User: The target is a DUF1292 domain-containing protein from Clostridiaceae: MEKTINVLDEKGNPIQLDIIDVLNVENNQYVIVGAQNSDEAYAYRAIPKGKEVEYVSIGEGAEFNKVLNAYNEKHKDEE

The starting nanobody, numbered sequentially along its chain, is: EVQLVESGGGVVQPGGSLRLSCVASRIDISRNVMAWYRQTPGNQRDWLATILSKGYTFYADSVKGRFTVSRDNAKNTVYLQMNSLRPEDTALYYCRDERDGYWGQGTLVTVSS

The two are predicted to dock like this:
């Protein structure tokens, strides 16, 4: 399993992000990721495209809330 | 009973800074996902920032780069550092325990000339 993903910033430049968590919600897979020198995280939907995976933004709405709820449920009994 | 108590709100000029605190009692929030929201009259509460149990943070686009959420688990406290404040940031600010669904009573922030 890879420990990082590559996504594009607003200008189309690749940035590398560490995988913090992988979550399955309904029929979709999501990743929570962050930069190596930052506590700031982001959530992306992972879409299989043959050999590769496309990562798309999910916004701040209901889909994002489902992902955070899934994280919360997954980790509620962890240290 | 469980309480979340926000503090640190006040009146500040545009461009100013405030630091909000949310202190929990009768619940240990060190392992909980915690969040900040704000509300203006006549509107639903808007999500602003979330801090995960492991310390990772998420921000709404409207506050990204200006607001920083943090936690001090030894003090059972979550903070919101607000910089570069604008008049549209005027609102009642709430913290929320996303694990158990508790809300604080809110602290008022007014950004005005």

All structures and outcomes here are computed predictions, and real binding may differ.

The first step is K54S in the binder's CDR2, where the lysine forms a salt bridge with target E78. Would it be worth keeping?

Advisor: No, predicted binding declines. Serine only grazes target Y71, and the lost charge pair probably outweighs a new contact between binder Y56 and target A41.

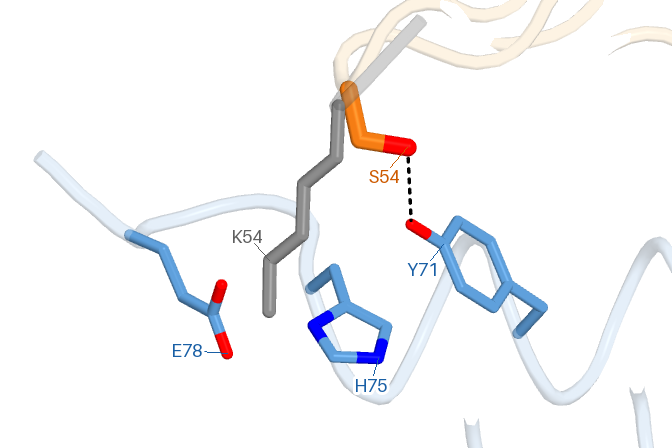
K54S with target Y71, H75 and E78, showing the old side chain in gray, the new in orange and the target in blue. The close-ups each come from a single predicted structure, whose polar contacts are dashed; some don't hold up in repeat predictions, and the text doesn't count them.

User: In CDR3, R99 rests on target K76, hydrogen-bonds to its backbone and pairs with target D77. What is the verdict on R99S?

Advisor: Neutral, by prediction, so R99 stays. Serine hydrogen-bonds to target N72 instead, which may offset the lost contacts.

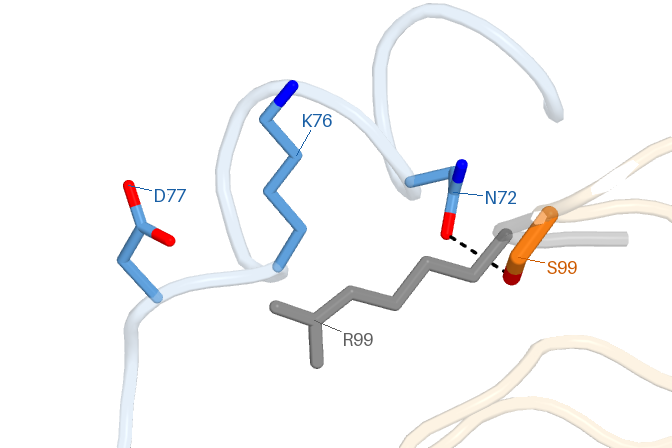
R99S with target N72, K76 and D77.

User: In CDR2, Y56 lies against target I20 and D39, while F58 sits among target I32, A41, Y42, F64 and L68. Is Y56H+F58Y predicted to bind better?

Advisor: No, it is predicted to be far worse, with no reliable placement on the target. Tyrosine's hydroxyl may be unwelcome in that largely hydrophobic pocket, but neither swap is isolated.

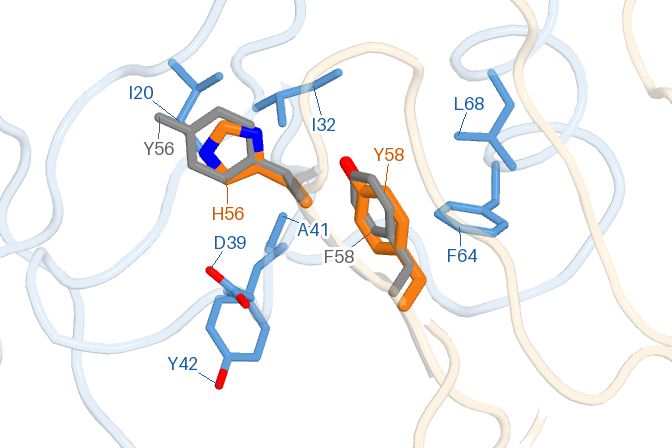
Y56H+F58Y with target I20, I32, D39, Y42, F64 and L68.

User: Also in CDR2, L52 touches target Y71, and T57 makes backbone hydrogen bonds with target D39 and A41. Is L52K+T57Y worth adopting?

Advisor: No, expected binding drops sharply. The pose is too uncertain to read contacts from, so the cause could be charge at a nonpolar contact, bulk beside the paired backbones, or both.

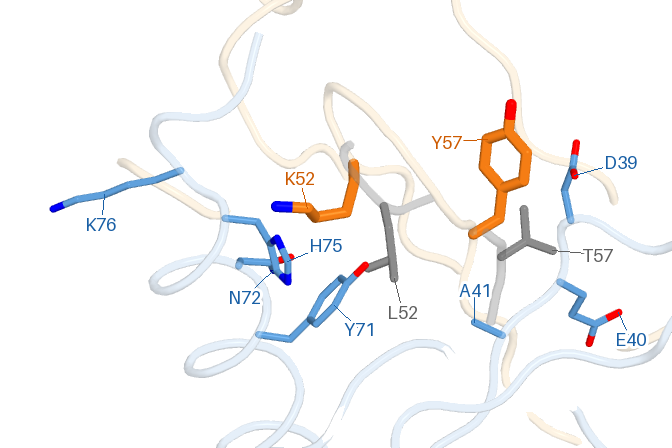
L52K+T57Y with target D39, A41 and Y71.

User: And the verdict on L52F+K54N, replacing the CDR2 residues that meet target Y71 and E78?

Advisor: Strongly detrimental in the predictions. Phenylalanine reaches target L68, Y71 and N72, and asparagine hydrogen-bonds to Y71. However, the E78 salt bridge goes and other contacts shift: binder W47 leaves target E60, and binder R99 loses its bond to target K76. The larger ring may nudge the whole nanobody.

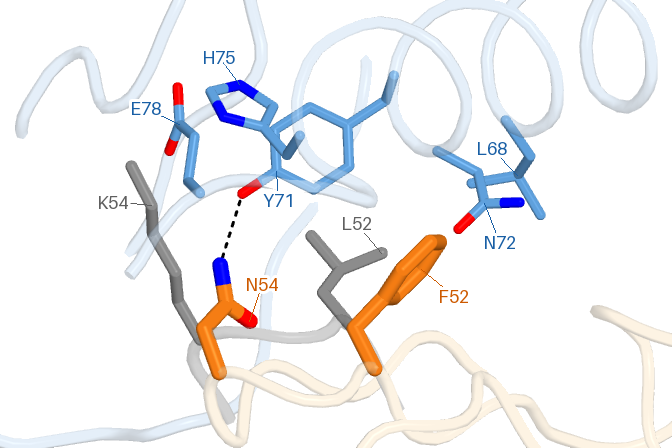
L52F+K54N with target L68, Y71, N72 and E78.

User: Is Y56N, at the CDR2 contact with target I20 and D39, predicted to make a better binder?

Advisor: No, it is predicted to be comparable, and Y56 stays. Asparagine still touches target I20, suggesting that this position can do without a ring.

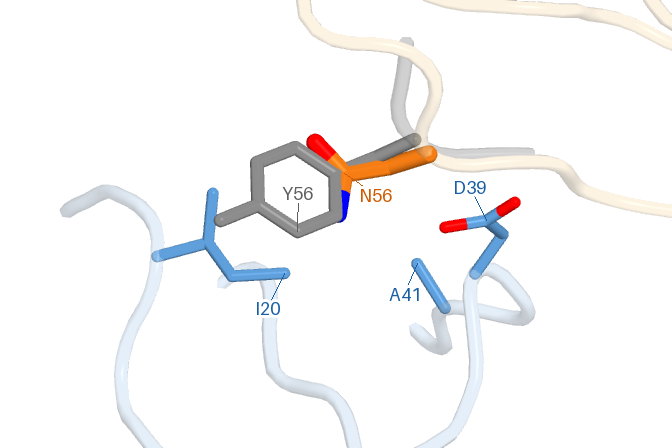
Y56N with target I20, D39 and A41.

User: Y56F+F58Y removes a hydroxyl beside target I20 and D39 and adds one in the pocket around target F64. Would that be worth keeping?

Advisor: No, modelled binding falls steeply, and no dependable pose emerges. F58Y is the suspect, since both pairs containing it fare badly and binder position 56 tolerates asparagine, but it is not tested alone.

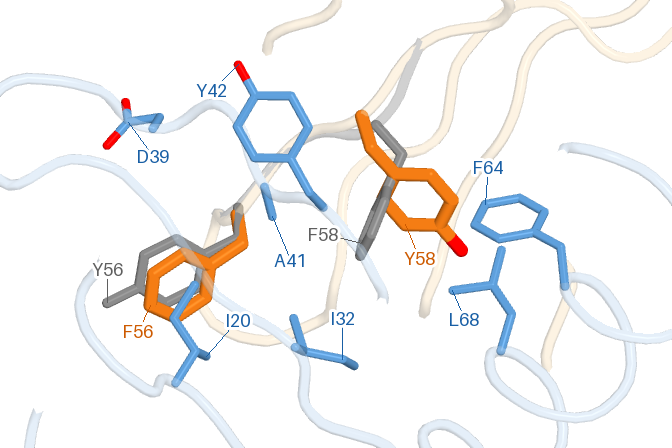
Y56F+F58Y laid onto the earlier design's pose, with target I20, D39, Y42 and F64.

User: In CDR1, V33 contacts Y71 and N72 on a target helix. What is the verdict on V33P?

Advisor: Beneficial, as predicted binding improves, and this becomes the running best. Proline keeps only the N72 contact, and binder Y56 loses target D39. The contacts don't explain the gain; proline may hold the loop in a favorable shape.

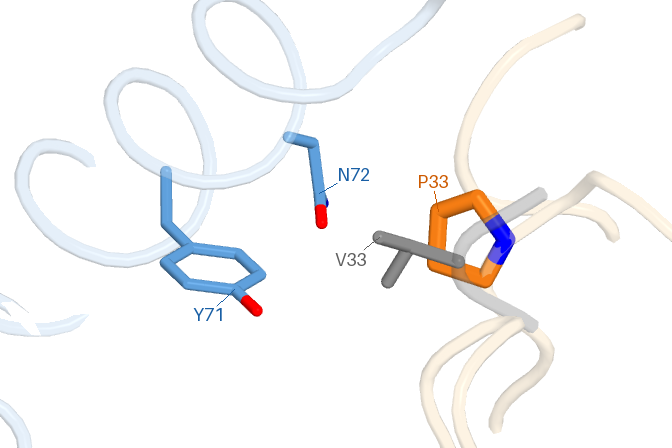
V33P with target Y71 and N72.

User: With P33 carried forward, is F58L+Y59R predicted to be better? In CDR2, F58 fills the hydrophobic pocket and Y59 leans on target E40.

Advisor: No, it is predicted to be far worse. Arginine forms a salt bridge with target E40, but leucine no longer reaches target I32. Poorer pocket filling may cost more than the charge pair returns.

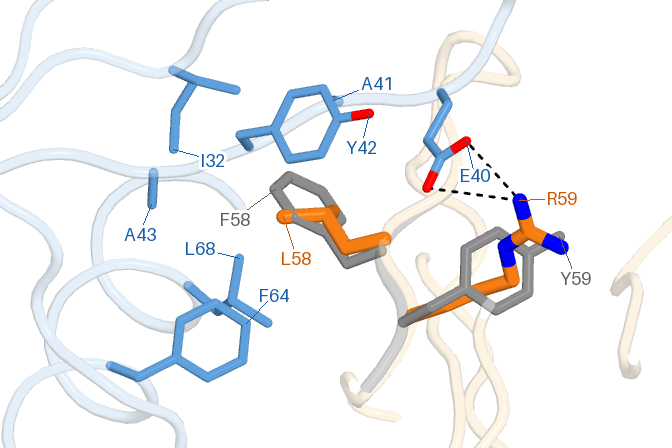
F58L+Y59R with target I32, E40, Y42, F64 and L68.

User: Would F58M+Y59S, at the same pocket and target E40 contact, be worth adopting?

Advisor: No, computed binding weakens. Methionine touches the same pocket residues as phenylalanine. Serine leaves target E40 and just brushes target E60, while binder K64 pairs with E40. A flexible chain may fit less snugly than a flat ring, or the tyrosine may be missed.

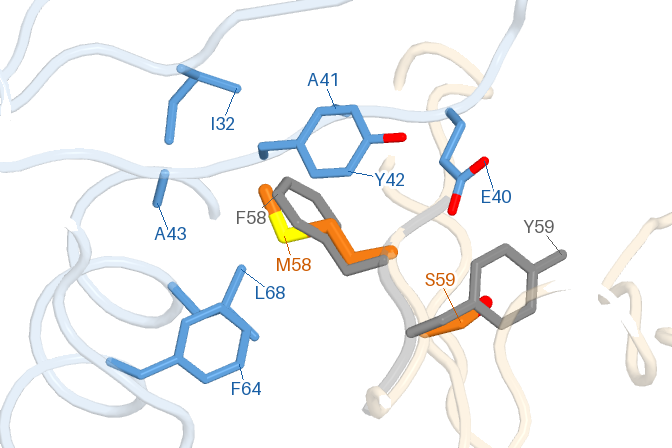
F58M+Y59S with target I32, E40, Y42, F64 and L68.

User: N32 in CDR1 has no lasting contact with the target. Your verdict on N32R?

Advisor: Detrimental to predicted binding. Arginine finds no steady partner either, and binder T50 loses target L68. The effect seems indirect, perhaps through loop shape.

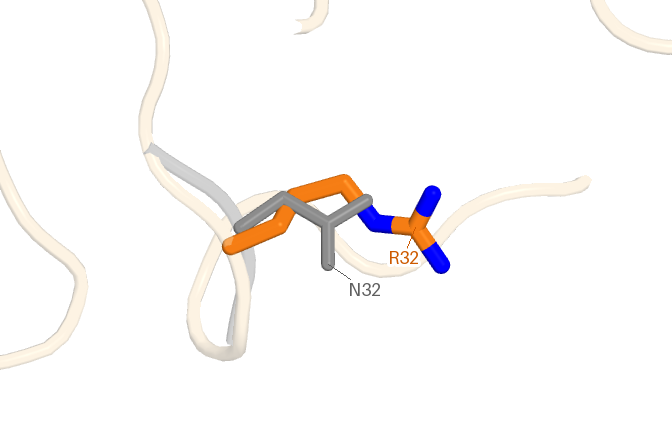
N32R, with no target residue near enough to draw.

User: In the running best's CDR1, R31 only skims target E79, and P33 touches target N72. Is R31I+P33K predicted to bind better?

Advisor: No, it is predicted to be worse. Isoleucine meets target K76 and bonds through its backbone to target N72, while lysine contacts target L68, N69 and N72. Binder S53 and K54 gain contacts too, but F58 loses target I32. The additions may not repay a disturbed pocket and the loss of proline.

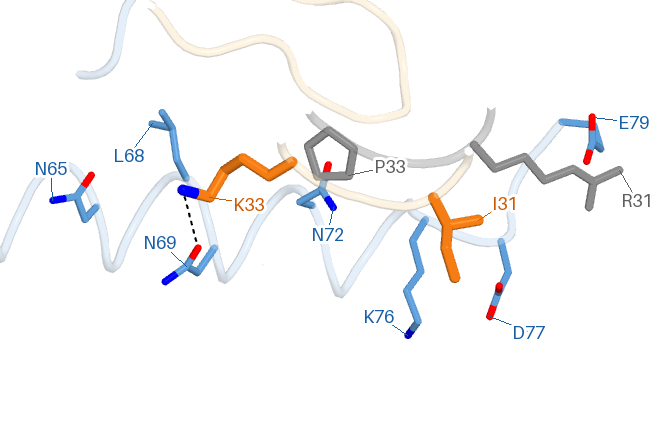
R31I+P33K with target L68, N69, N72, K76 and E79.

User: In CDR2, S53 has no steady target contact, and T57 pairs with the backbone of target D39 and A41, adding another hydrogen bond to the D39 backbone. Is S53P+T57I worth keeping?

Advisor: Yes, predicted binding improves, making this the running best. Isoleucine preserves the backbone pairing and trades the extra bond for packing against target D39. Proline has no steady contact but may stiffen the loop. Either swap, or both, could be responsible.

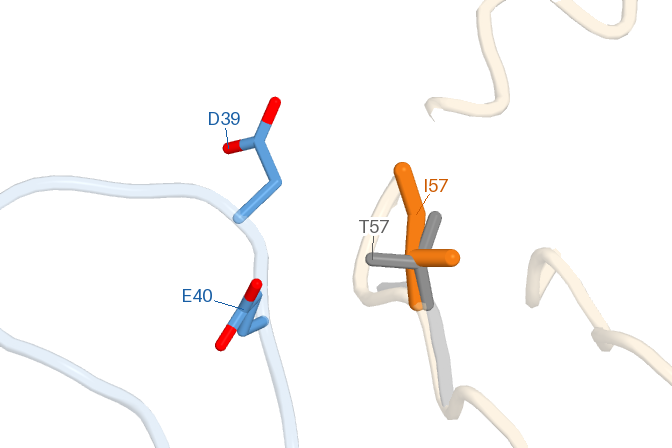
T57I with target D39 and E40.

User: In this design, R31 of CDR1 lies against target E79 and forms a salt bridge with it. What is the verdict on R31K?

Advisor: Neutral for expected binding, so R31 stays. Lysine keeps the charge but hardly reaches target E79, suggesting that this particular bridge contributes little.

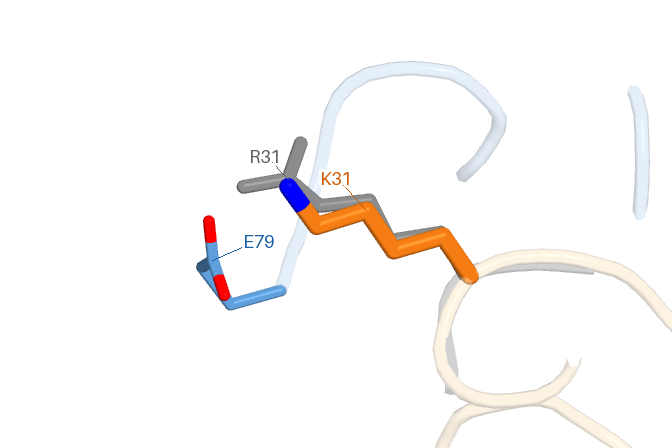
R31K with target E79.

User: Is P33H+F58I predicted to be better? It changes the CDR1 contact with target N72 and the CDR2 ring in the pocket.

Advisor: No, the prediction is far worse. Histidine touches target L68 and N72 and bonds to the L68 backbone. Isoleucine retains only target A41 and F64, and binder I57 stops packing against target D39. An underfilled pocket is a likely cause, though losing proline may add to it.

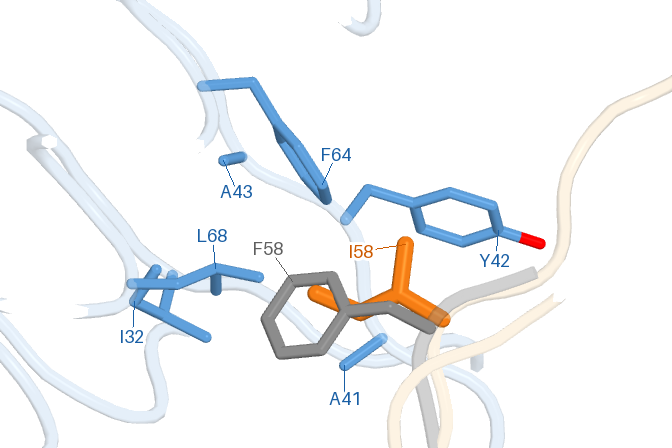
F58I with target I32, A41, Y42, F64 and L68.

User: Binder P33 rests on target N72, and binder I57 on target D39. Would P33D+I57T be worth adopting?

Advisor: No, modelled binding declines. Aspartate hydrogen-bonds to target N72 and threonine regains its bond to the target D39 backbone, but binder T50 loses target L68. These polar bonds may be worth less than the rigidity and packing they replace.

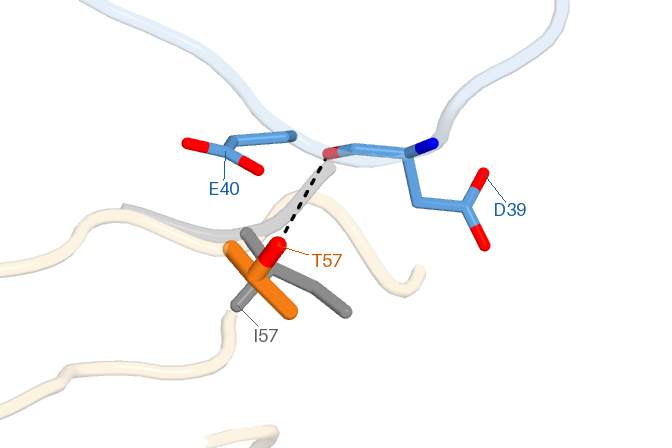
I57T with target D39 and E40.

User: Which design is best overall?

Advisor: The one carrying V33P+S53P+T57I, which is predicted to bind far better than the start, with a confidently modelled interface: EVQLVESGGGVVQPGGSLRLSCVASRIDISRNPMAWYRQTPGNQRDWLATILPKGYIFYADSVKGRFTVSRDNAKNTVYLQMNSLRPEDTALYYCRDERDGYWGQGTLVTVSS

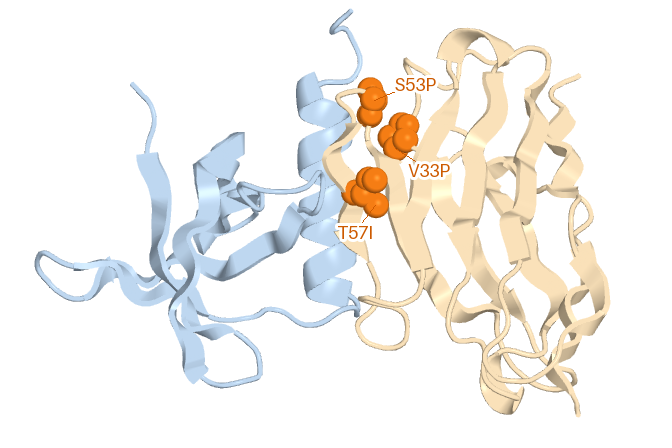
The final complex, with the target pale blue, the binder pale orange and the V33P+S53P+T57I side chains as orange spheres.

User: What does this target want from a binder?

Advisor: The predictions favor an interface centered on CDR2, with F58 in the pocket of target I32, A41, Y42, F64 and L68. Every variant replacing that phenylalanine fares worse, although each carries a second swap. Beside it, binder position 57 pairs with the backbone of target D39 and A41, and a beta-branched side chain appears to suit it.

They also favor keeping binder L52 against target Y71, a positive K54 near target E78, and Y59 on target E40. Binder T50 and framework W47 add packing on target L68 and F64. Proline is favored at binder position 33, and at 53 in company with I57, possibly for loop stiffness. Binder positions 31, 56 and 99 are more forgiving, accepting lysine, asparagine and serine respectively.

The predictions argue against shrinking the pocket ring or giving it a hydroxyl, dropping the bridge to target E78, and adding contacts at the expense of the central packing.